Client: The target is a DUF2799 domain-containing protein from Vibrio, possibly just one domain of it: MKKLLWLVLLGGCANIDMPPTGSPSAWQAFGVQQGEQGKLKITQAQMLKQDEQGLMDEQLYQAYSQGYEQGRQQYCQQSAYLLGVSGKYYLGVCDDINIWFRQDYASGRHSTAGEL

The starting design is a minibinder of 94 residues: SKIHLNGKSDETILEMIDKLKDDPENFHSHIISFLKMLDPEISARKLVLVLIASAKLYLEMVHKYPALFTQAQKREFEDLFRKLVAKEQRLAAQ

Backbone model:
């Protein structure tokens, strides 16, 4: 629970940069981009909260969700060790499909000590 | 011949590494060769600079051109990279 609370606070942006149209393909592409960057998955409740006119529907969210999973699978194929060496943040999105990802990431973060 | 970095500025070293991205189809072989050809007398500080820059660039190139990299190539890079990290740690401990 504690790690989810800090991620919400760091995520800080109330405005989700959503596609301008209601097309399923646009939402799938948006999902792929978000997953490929290792961002947290947006919940359907969060998306409905921003859709005051009720234009978001199950089809659009499923398109987003499918794209997100595709992008997340791609993101999780990278070397966690090299990601840690690079100093980029890891938000935990691979933990459920690769129980070693966080440990390898931490190993990378500590491998060069960063002492220049 | 070996690549001698101790006499070069950080900016020059980073530019040498960054230029490897200009040929994406040969990038993997070129960055492997670059890392293997480093002068064994490289300083710990210069080696850290090279390792961080190389990791960032390798991840960027795999993301941008995923079809150009096999799993075997990714393993080759990480194996070489880990050997160089171990070398840096030995140098820093002296």
């Amino acid at each position: 629970m504690k790690k989810l609370l800090w991620l919400v606070l760091l995520g800080g942006c109330a405005n989700i940069d959503m596609p301008p149209t209601g097309s399923p393909s646009a939402w799938q592409a948006f999902g792929v981009q978000q997953g490929e960057q290792g961002k947290l998955k947006i919940t359907q409740a969060q998306m409905l909260k921003q859709d005051e006119q009720g234009l978001m529907d199950e089809q659009l969210y499923q398109a987003y969700s499918q794209g997100y999973e595709q992008g997340r699978q791609q993101y999780c194929q990278q070397s966690a060790y090299l990601l840690g060496v690079s100093g980029k943040y890891y938000l935990g999105v691979c933990d459920d499909i690769n129980i070693w990802f966080r440990q390898d990431y931490a190993s990378g973060r500590h491998s060069t000590a960063g002492e220049l | 011949s070996k690549i001698h970095l101790n006499g070069k500025s950080d900016e020059t070293i980073l530019e040498m590494i960054d230029k490897l991205k200009d040929d994406p189809e040969n990038f993997h072989s070129h960055i492997i060769s670059f890392l293997k050809m480093l002068d064994p007398e490289i300083s710990a500080r210069k080696l850290v600079l090279v390792l961080i820059a190389s990791a960032k660039l390798y991840l960027e190139m795999v993301h941008k051109y995923p079809a150009l990299f096999t799993q075997a190539q990714k393993r080759e890079f990480e194996d070489l990279f880990r050997k160089l990290v171990a070398k840096e740690q030995r140098l820093a401990a002296q």

Where do they meet?

Consultant: All structures and binding outcomes here are computed, not measured. The site is largely helical, around target Tyr81, Leu82, Leu83 and Val85, and extends to Glu36 and the C-terminal stretch from Ser111 to Leu116. The binder meets it with helices 3 and 4. Each mutant is compared with the reference, the best design so far.

Client: What would you expect p.Phe81Tyr with p.Arg82Met to do to binding?

Consultant: Probably weaken it. In helix 4, binder Phe81 rests against target Tyr81, Leu82 and Val85, and binder Arg82 against that same tyrosine. The mutant has no reliable placement. A hydroxyl may suit this greasy patch poorly, but either substitution could be responsible.

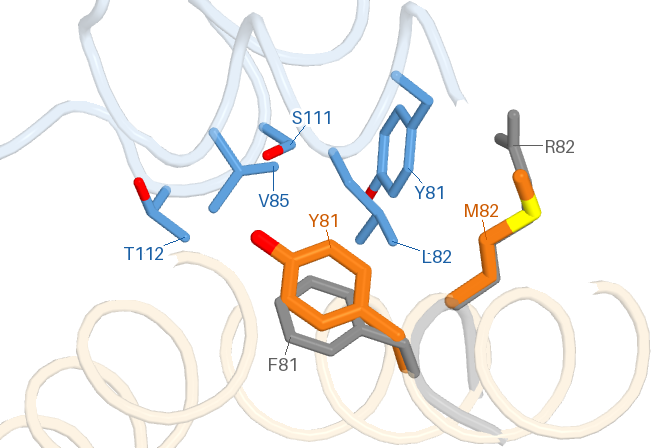
Substitutions p.Phe81Tyr and p.Arg82Met are overlaid on the reference pose near target Tyr81, Leu82 and Val85, with old side chains gray, new ones orange and target residues blue. Here and below, any dashes link polar atoms that lie close in one sampled model; the description keeps to bonds found in a majority of the models.

Client: Does p.Arg82Ala alone favour binding or disfavour it?

Consultant: Disfavours it, by prediction. Arginine can lay its long chain and flat, charged tip against target Tyr81. Alanine probably cannot reach that ring, and no convincing complex emerges.

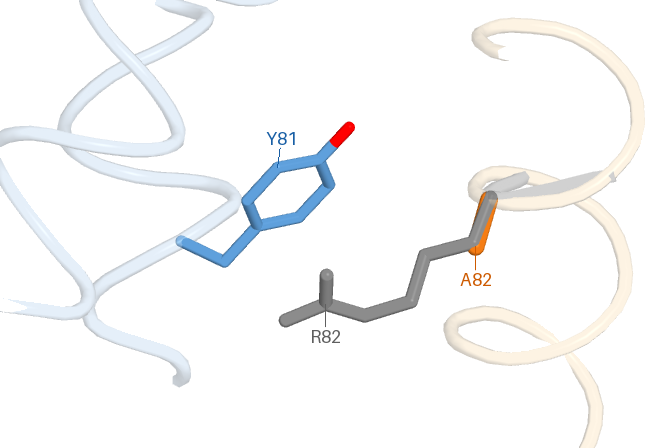
Substitution p.Arg82Ala is overlaid on the reference pose beside target Tyr81.

Client: Would p.Leu59Tyr with p.Arg82Trp be a gain or a loss?

Consultant: A predicted loss. Binder Leu59, in helix 3, nestles against target Leu82 and Leu83. Large rings here and at binder position 82 may crowd the interface, though the new contacts are uncertain.

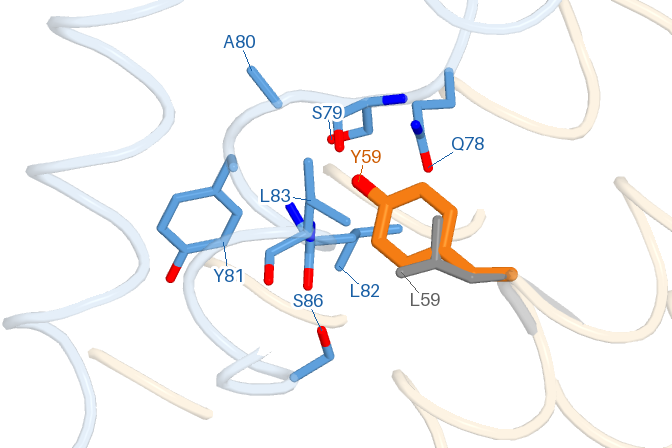
Substitution p.Leu59Tyr is overlaid on the reference pose near target Leu82 and Leu83.

Client: Is the mutant with p.Leu59Phe and p.Arg82Leu worth pursuing?

Consultant: No, it is predicted to bind worse, with no dependable pose. Both new side chains are hydrophobic, so greasiness alone seems insufficient to replace the original packing on the target's leucines and Tyr81.

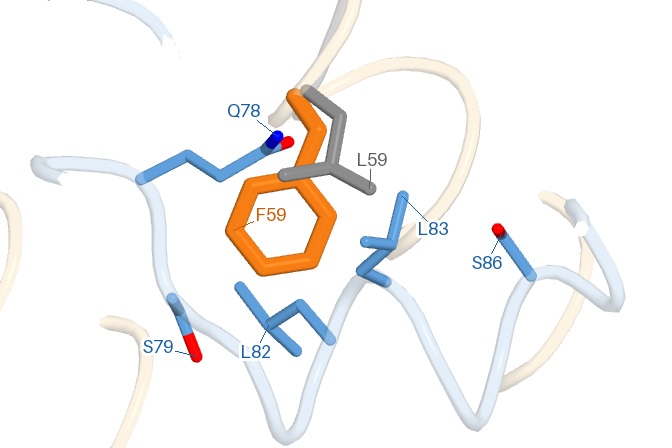
Substitution p.Leu59Phe is overlaid on the reference pose near target Leu82, Leu83 and Ser86.

Client: Does the binder bind better with p.Val85Arg?

Consultant: No, worse in the prediction. Binder Val85, in helix 4, sits against target Ser111. A long, charged side chain may not fit where compact valine does, and the mutant's placement is unresolved.

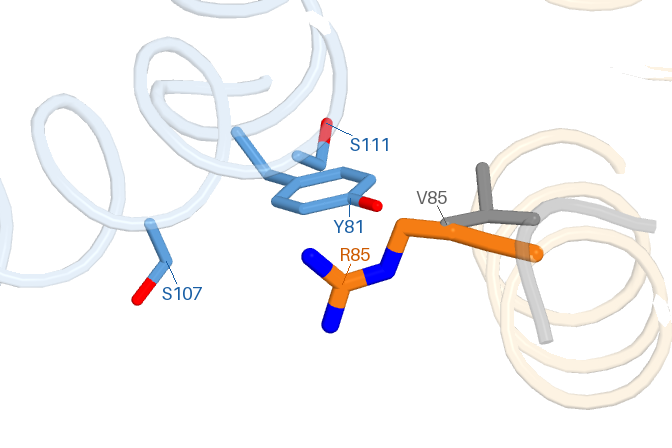
Substitution p.Val85Arg is shown with target Tyr81, Ser107 and Ser111.

Client: What should I expect from p.Glu78Arg?

Consultant: Probably weaker binding. Binder Glu78, in helix 4, hydrogen-bonds to target Ser79 and leans on target Tyr81. Arginine cannot accept a hydrogen bond as glutamate does, which may explain why no clear pose is found.

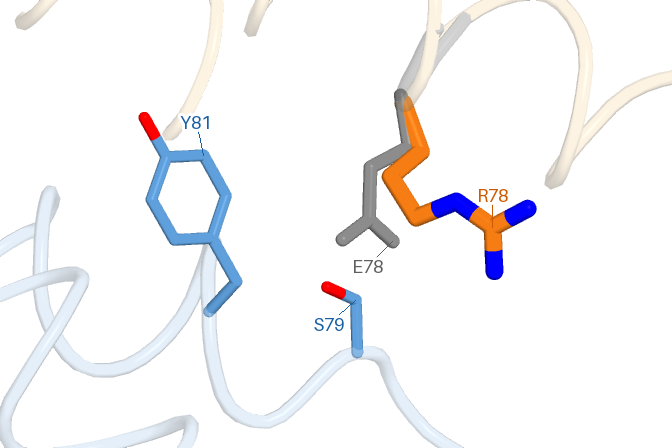
Substitution p.Glu78Arg is overlaid on the reference pose beside target Ser79 and Tyr81.

Client: Does p.Ile52Gln favour binding or disfavour it?

Consultant: Neither, the prediction suggests. Binder Ile52, in helix 3, only grazes target Val85 and Thr112. Glutamine meets target Ser86 and Leu116 and hydrogen-bonds to the Ala113 backbone, while binder Ala55 gains target Ser86. However, binder Phe81 leaves target Tyr81, and binder Gln89 loses its hydrogen bond to the target's Ser111 backbone. These changes may cancel, and isoleucine stays.

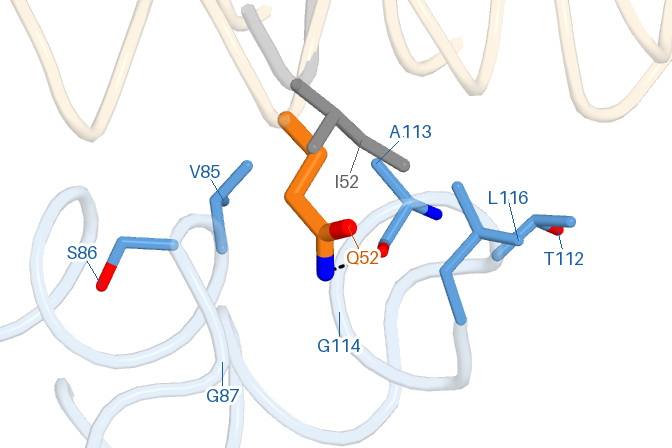
Substitution p.Ile52Gln is shown with target Ser86, Ala113 and Leu116.

Client: Would p.Arg82Trp by itself be a gain or a loss?

Consultant: A computed loss. Tryptophan could in principle stack on target Tyr81, yet no trustworthy arrangement appears. Arginine's charge or flexibility may matter more than a broad flat surface.

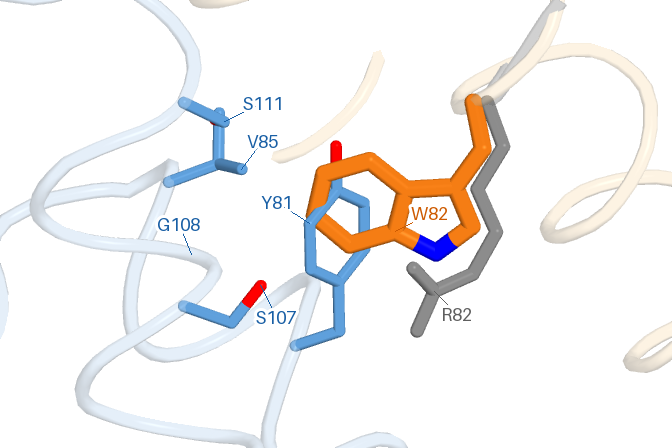
Substitution p.Arg82Trp is overlaid on the reference pose near target Tyr81, Val85 and Ser111.

Client: Is p.Ala55Trp with p.Leu59Asn worth pursuing?

Consultant: No, expect worse binding. Binder Ala55, in helix 3, lies against target Val85, where tryptophan may lack room, and asparagine would offer the target's leucines a polar amide. The pose is uncertain, and the two effects cannot be separated.

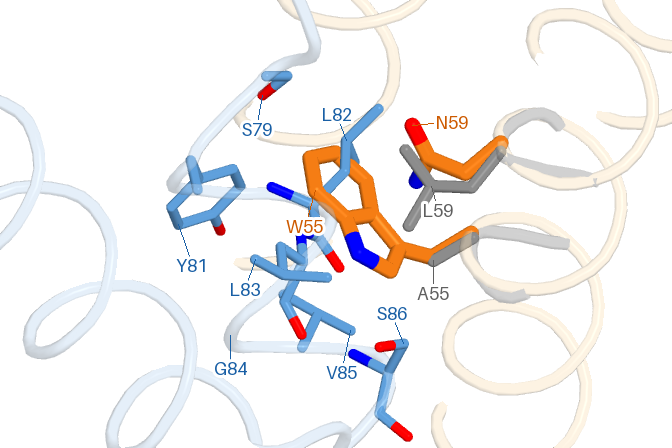
Substitutions p.Ala55Trp and p.Leu59Asn are overlaid on the reference pose near target Leu82, Leu83 and Val85.

Client: Is binding better with p.Val48Met and p.Leu59Met?

Consultant: No, it is modelled as worse. Binder Val48, in helix 3, touches target Leu116, and Leu59 covers target Leu82 and Leu83. Flexible methionines may fit less snugly than branched side chains, but there is no firm structure to confirm that.

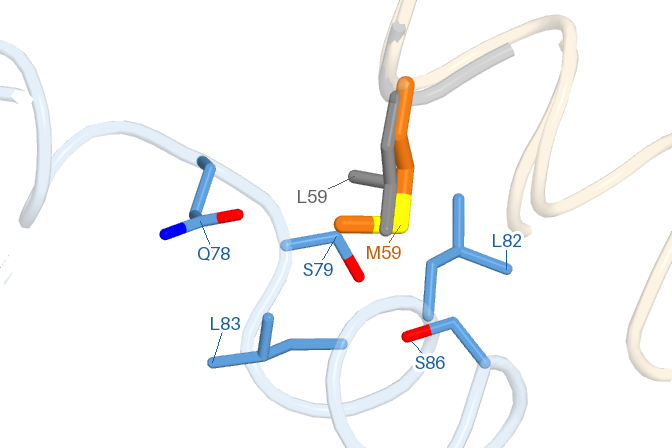
Substitution p.Leu59Met is shown with target Leu82, Leu83 and Ser86.

Client: What would you expect p.Phe81Ile to do?

Consultant: Probably strengthen binding greatly, and this mutant becomes the reference. Isoleucine keeps phenylalanine's contacts with target Leu82 and Val85 but gives up target Tyr81. In helix 3, binder Ala55 gains target Ser86, binder Lys56 moves from that serine to target Lys88, and binder Glu60 forms a salt bridge with Lys88. Binder Gln89 loses its backbone hydrogen bond to target Ser111. The smaller hydrophobic side chain plausibly lets helix 3 settle more favourably.

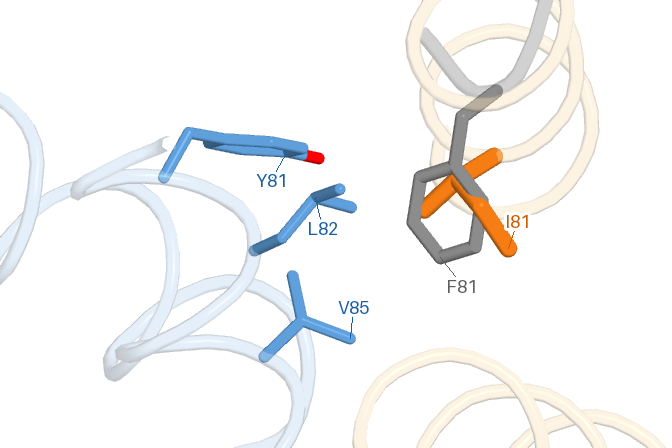
Substitution p.Phe81Ile is shown with target Tyr81, Leu82 and Val85.

Client: Does adding p.His63Phe favour binding or disfavour it?

Consultant: Neither, as modelled. At this helix 3 position both rings lie against target Glu36, suggesting that histidine's polar atoms contribute little. The reference keeps histidine.

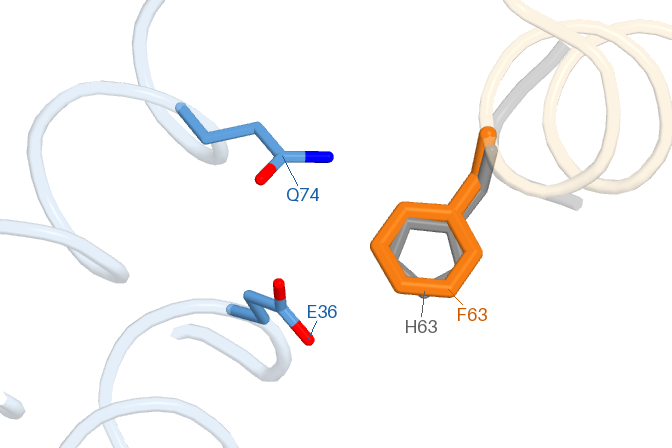
Substitution p.His63Phe is shown with target Glu36 and Gln74.

Client: Would p.Leu59Ile with p.Glu78Tyr be a gain or a loss?

Consultant: A large predicted loss, leaving no credible pose. Isoleucine branches nearer the backbone and may fit the target's leucines poorly, while tyrosine removes the carboxylate that bonds to target Ser79. Either or both could matter.

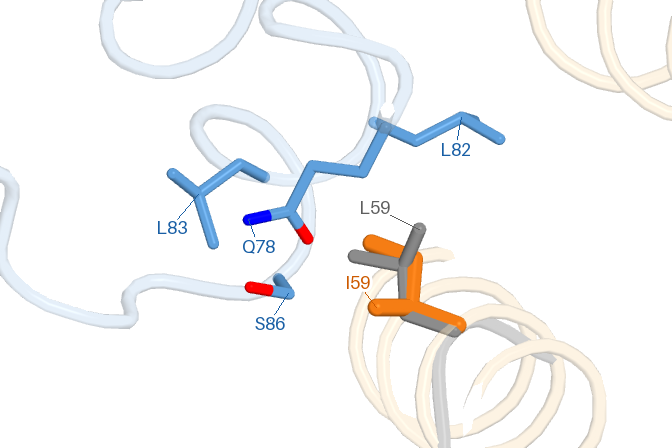
Substitution p.Leu59Ile is overlaid on the reference pose near target Leu82 and Leu83.

Client: Is p.Glu88Asp worth pursuing?

Consultant: Not for binding, which is predicted to stay about the same. Binder Glu88, in helix 4, touches the similarly charged target Glu115. The shorter aspartate loses that packing but remains close, so any repulsion probably persists.

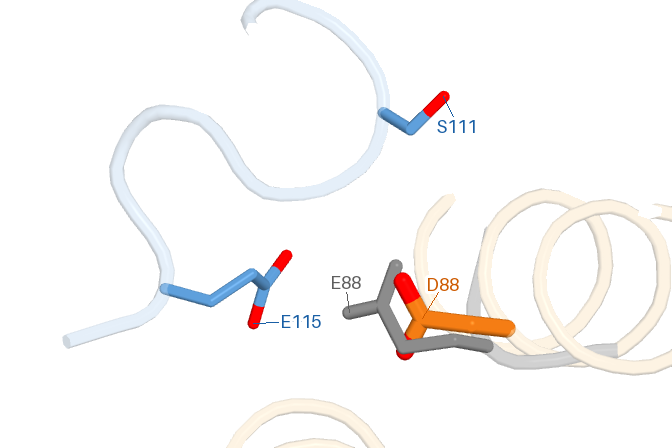
Substitution p.Glu88Asp is shown with target Ser111 and Glu115.

Client: Does the binder do better with p.Val48Trp and p.Arg82Tyr?

Consultant: No, predicted binding is far worse. In this reference, binder Val48 sits among target Thr112, Glu115 and Leu116, where a rigid tryptophan may be awkward. The arginine against target Tyr81 also goes. The mutant cannot be placed reliably, and neither substitution can be singled out.

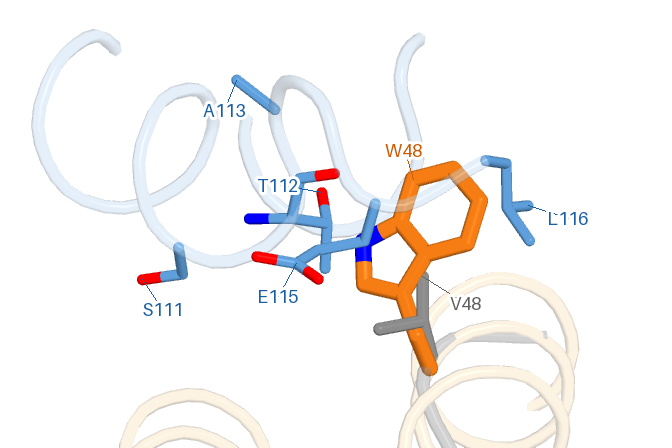
Substitution p.Val48Trp is overlaid on the reference pose near target Thr112, Glu115 and Leu116.

Client: What would p.Arg82Val do to binding, if anything?

Consultant: Probably weaken it greatly. Unlike arginine on target Tyr81, valine finds no lasting partner. The binder shifts, its Ile52 leaves target Thr112, and its Glu60 loses the salt bridge to target Lys88. Arg82 thus seems to help position the whole binder.

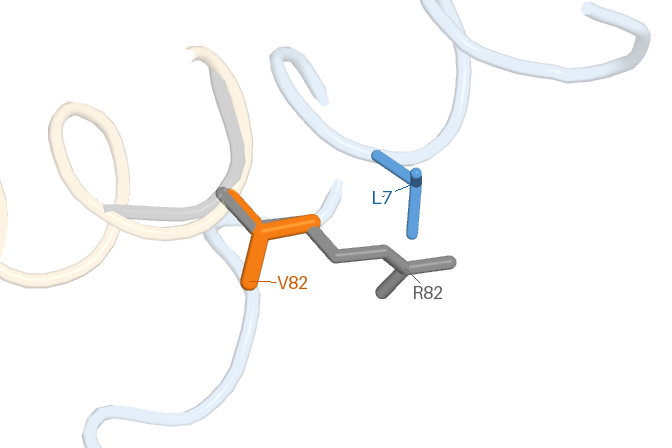
Substitution p.Arg82Val is shown near target Leu7, with the reference binder overlaid on the new pose.

Client: Do p.Leu20Phe and p.Val48Arg together favour binding or disfavour it?

Consultant: They favour it in the prediction, and both enter the reference. Like valine, binder Arg48 contacts target Thr112 and Leu116, but it also reaches Gly114 and hydrogen-bonds to the Glu115 backbone. Binder Arg45 gains target Leu116 too. A long hydrogen-bond donor seems suited to this terminal loop. Binder position 20, in helix 1, makes no persistent target contact before or after, though an indirect contribution remains possible.

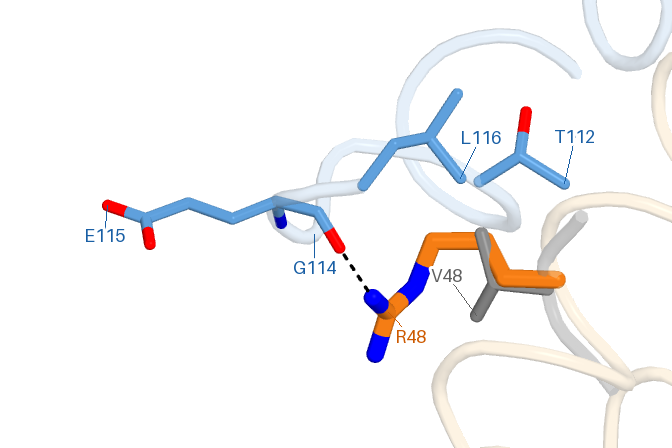
Substitution p.Val48Arg is shown with target Thr112, Gly114, Glu115 and Leu116.

Client: Would p.Glu88Phe be a gain or a loss?

Consultant: Neither one, by prediction. Binder Glu88 now only brushes target Ser111, whereas phenylalanine lies against target Thr112 and Leu116. That threonine also gains packing from binder Leu51 and a backbone hydrogen bond from binder Arg48. In exchange, Arg48 loses its bond to target Glu115, and both it and binder Arg45 release Leu116. The trade looks even, so glutamate stays.

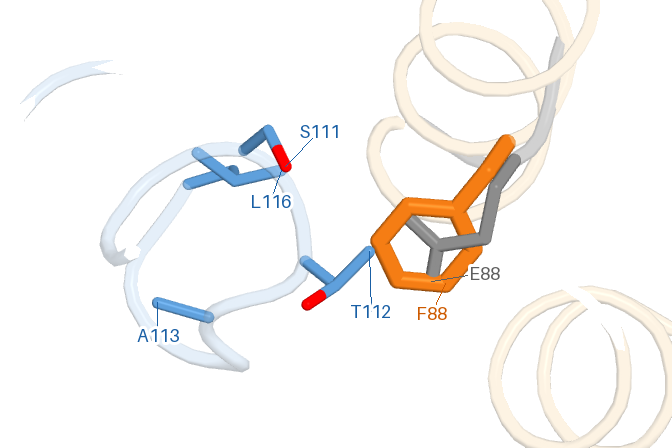
Substitution p.Glu88Phe is shown with target Ser111, Thr112 and Leu116.

Client: Is p.Arg48Gly worth pursuing?

Consultant: No, it is expected to bind worse. Glycine keeps none of arginine's hold on the target's tail, and binder Leu49 loses target Leu116 as well. This supports a role for the Arg48 side chain, although glycine may also loosen the helix.

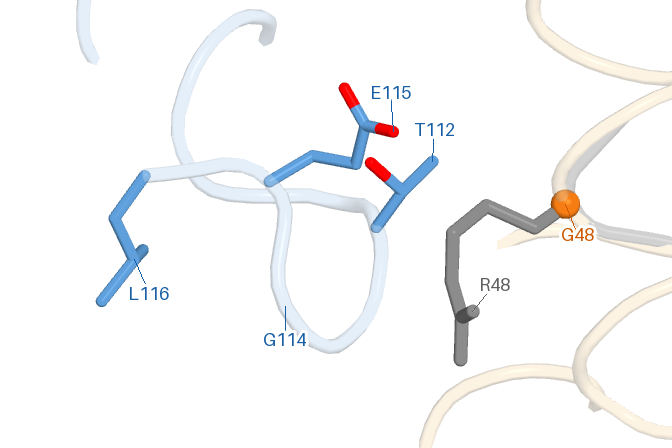
Substitution p.Arg48Gly is shown with target Thr112, Gly114, Glu115 and Leu116.

Client: Which design ranks best overall?

Consultant: The one carrying p.Leu20Phe, p.Val48Arg and p.Phe81Ile, which has a confidently modelled interface and is predicted to bind far better than the start: SKIHLNGKSDETILEMIDKFKDDPENFHSHIISFLKMLDPEISARKLRLVLIASAKLYLEMVHKYPALFTQAQKREFEDLIRKLVAKEQRLAAQ

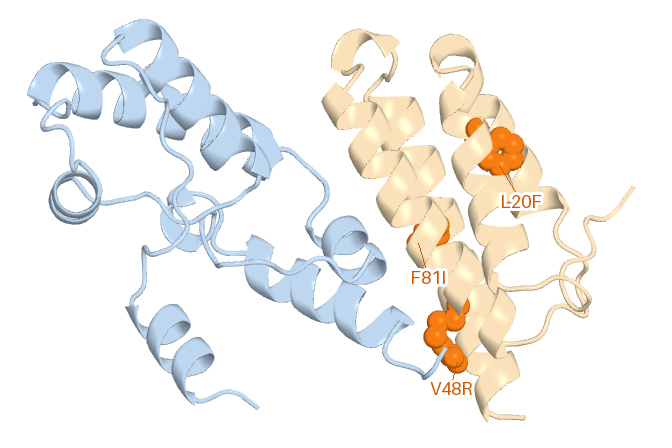
The final complex is shown with the target pale blue, the binder pale orange, and binder Phe20, Arg48 and Ile81 as orange spheres.

Client: What does this target want from a binder?

Consultant: The predictions favour compact hydrophobic side chains over target Leu82, Leu83 and Val85: isoleucine rather than phenylalanine at binder position 81, alongside Ala55 and Leu59 and supported by Phe77. Around that core, they favour binder Arg82 against target Tyr81, binder Glu78 bonded to target Ser79, binder Glu60 paired with target Lys88, and a long donor such as binder Arg48 along the target's tail.

On the binder, they argue against replacing Arg82, putting arginine at 78 or 85, or using glycine at 48. Replacing Leu59, or placing tryptophan at 48 or 55, also looks risky, though that evidence comes only from paired substitutions. Positions 52, 63 and 88 tolerate the substitutions tried, with no predicted gain.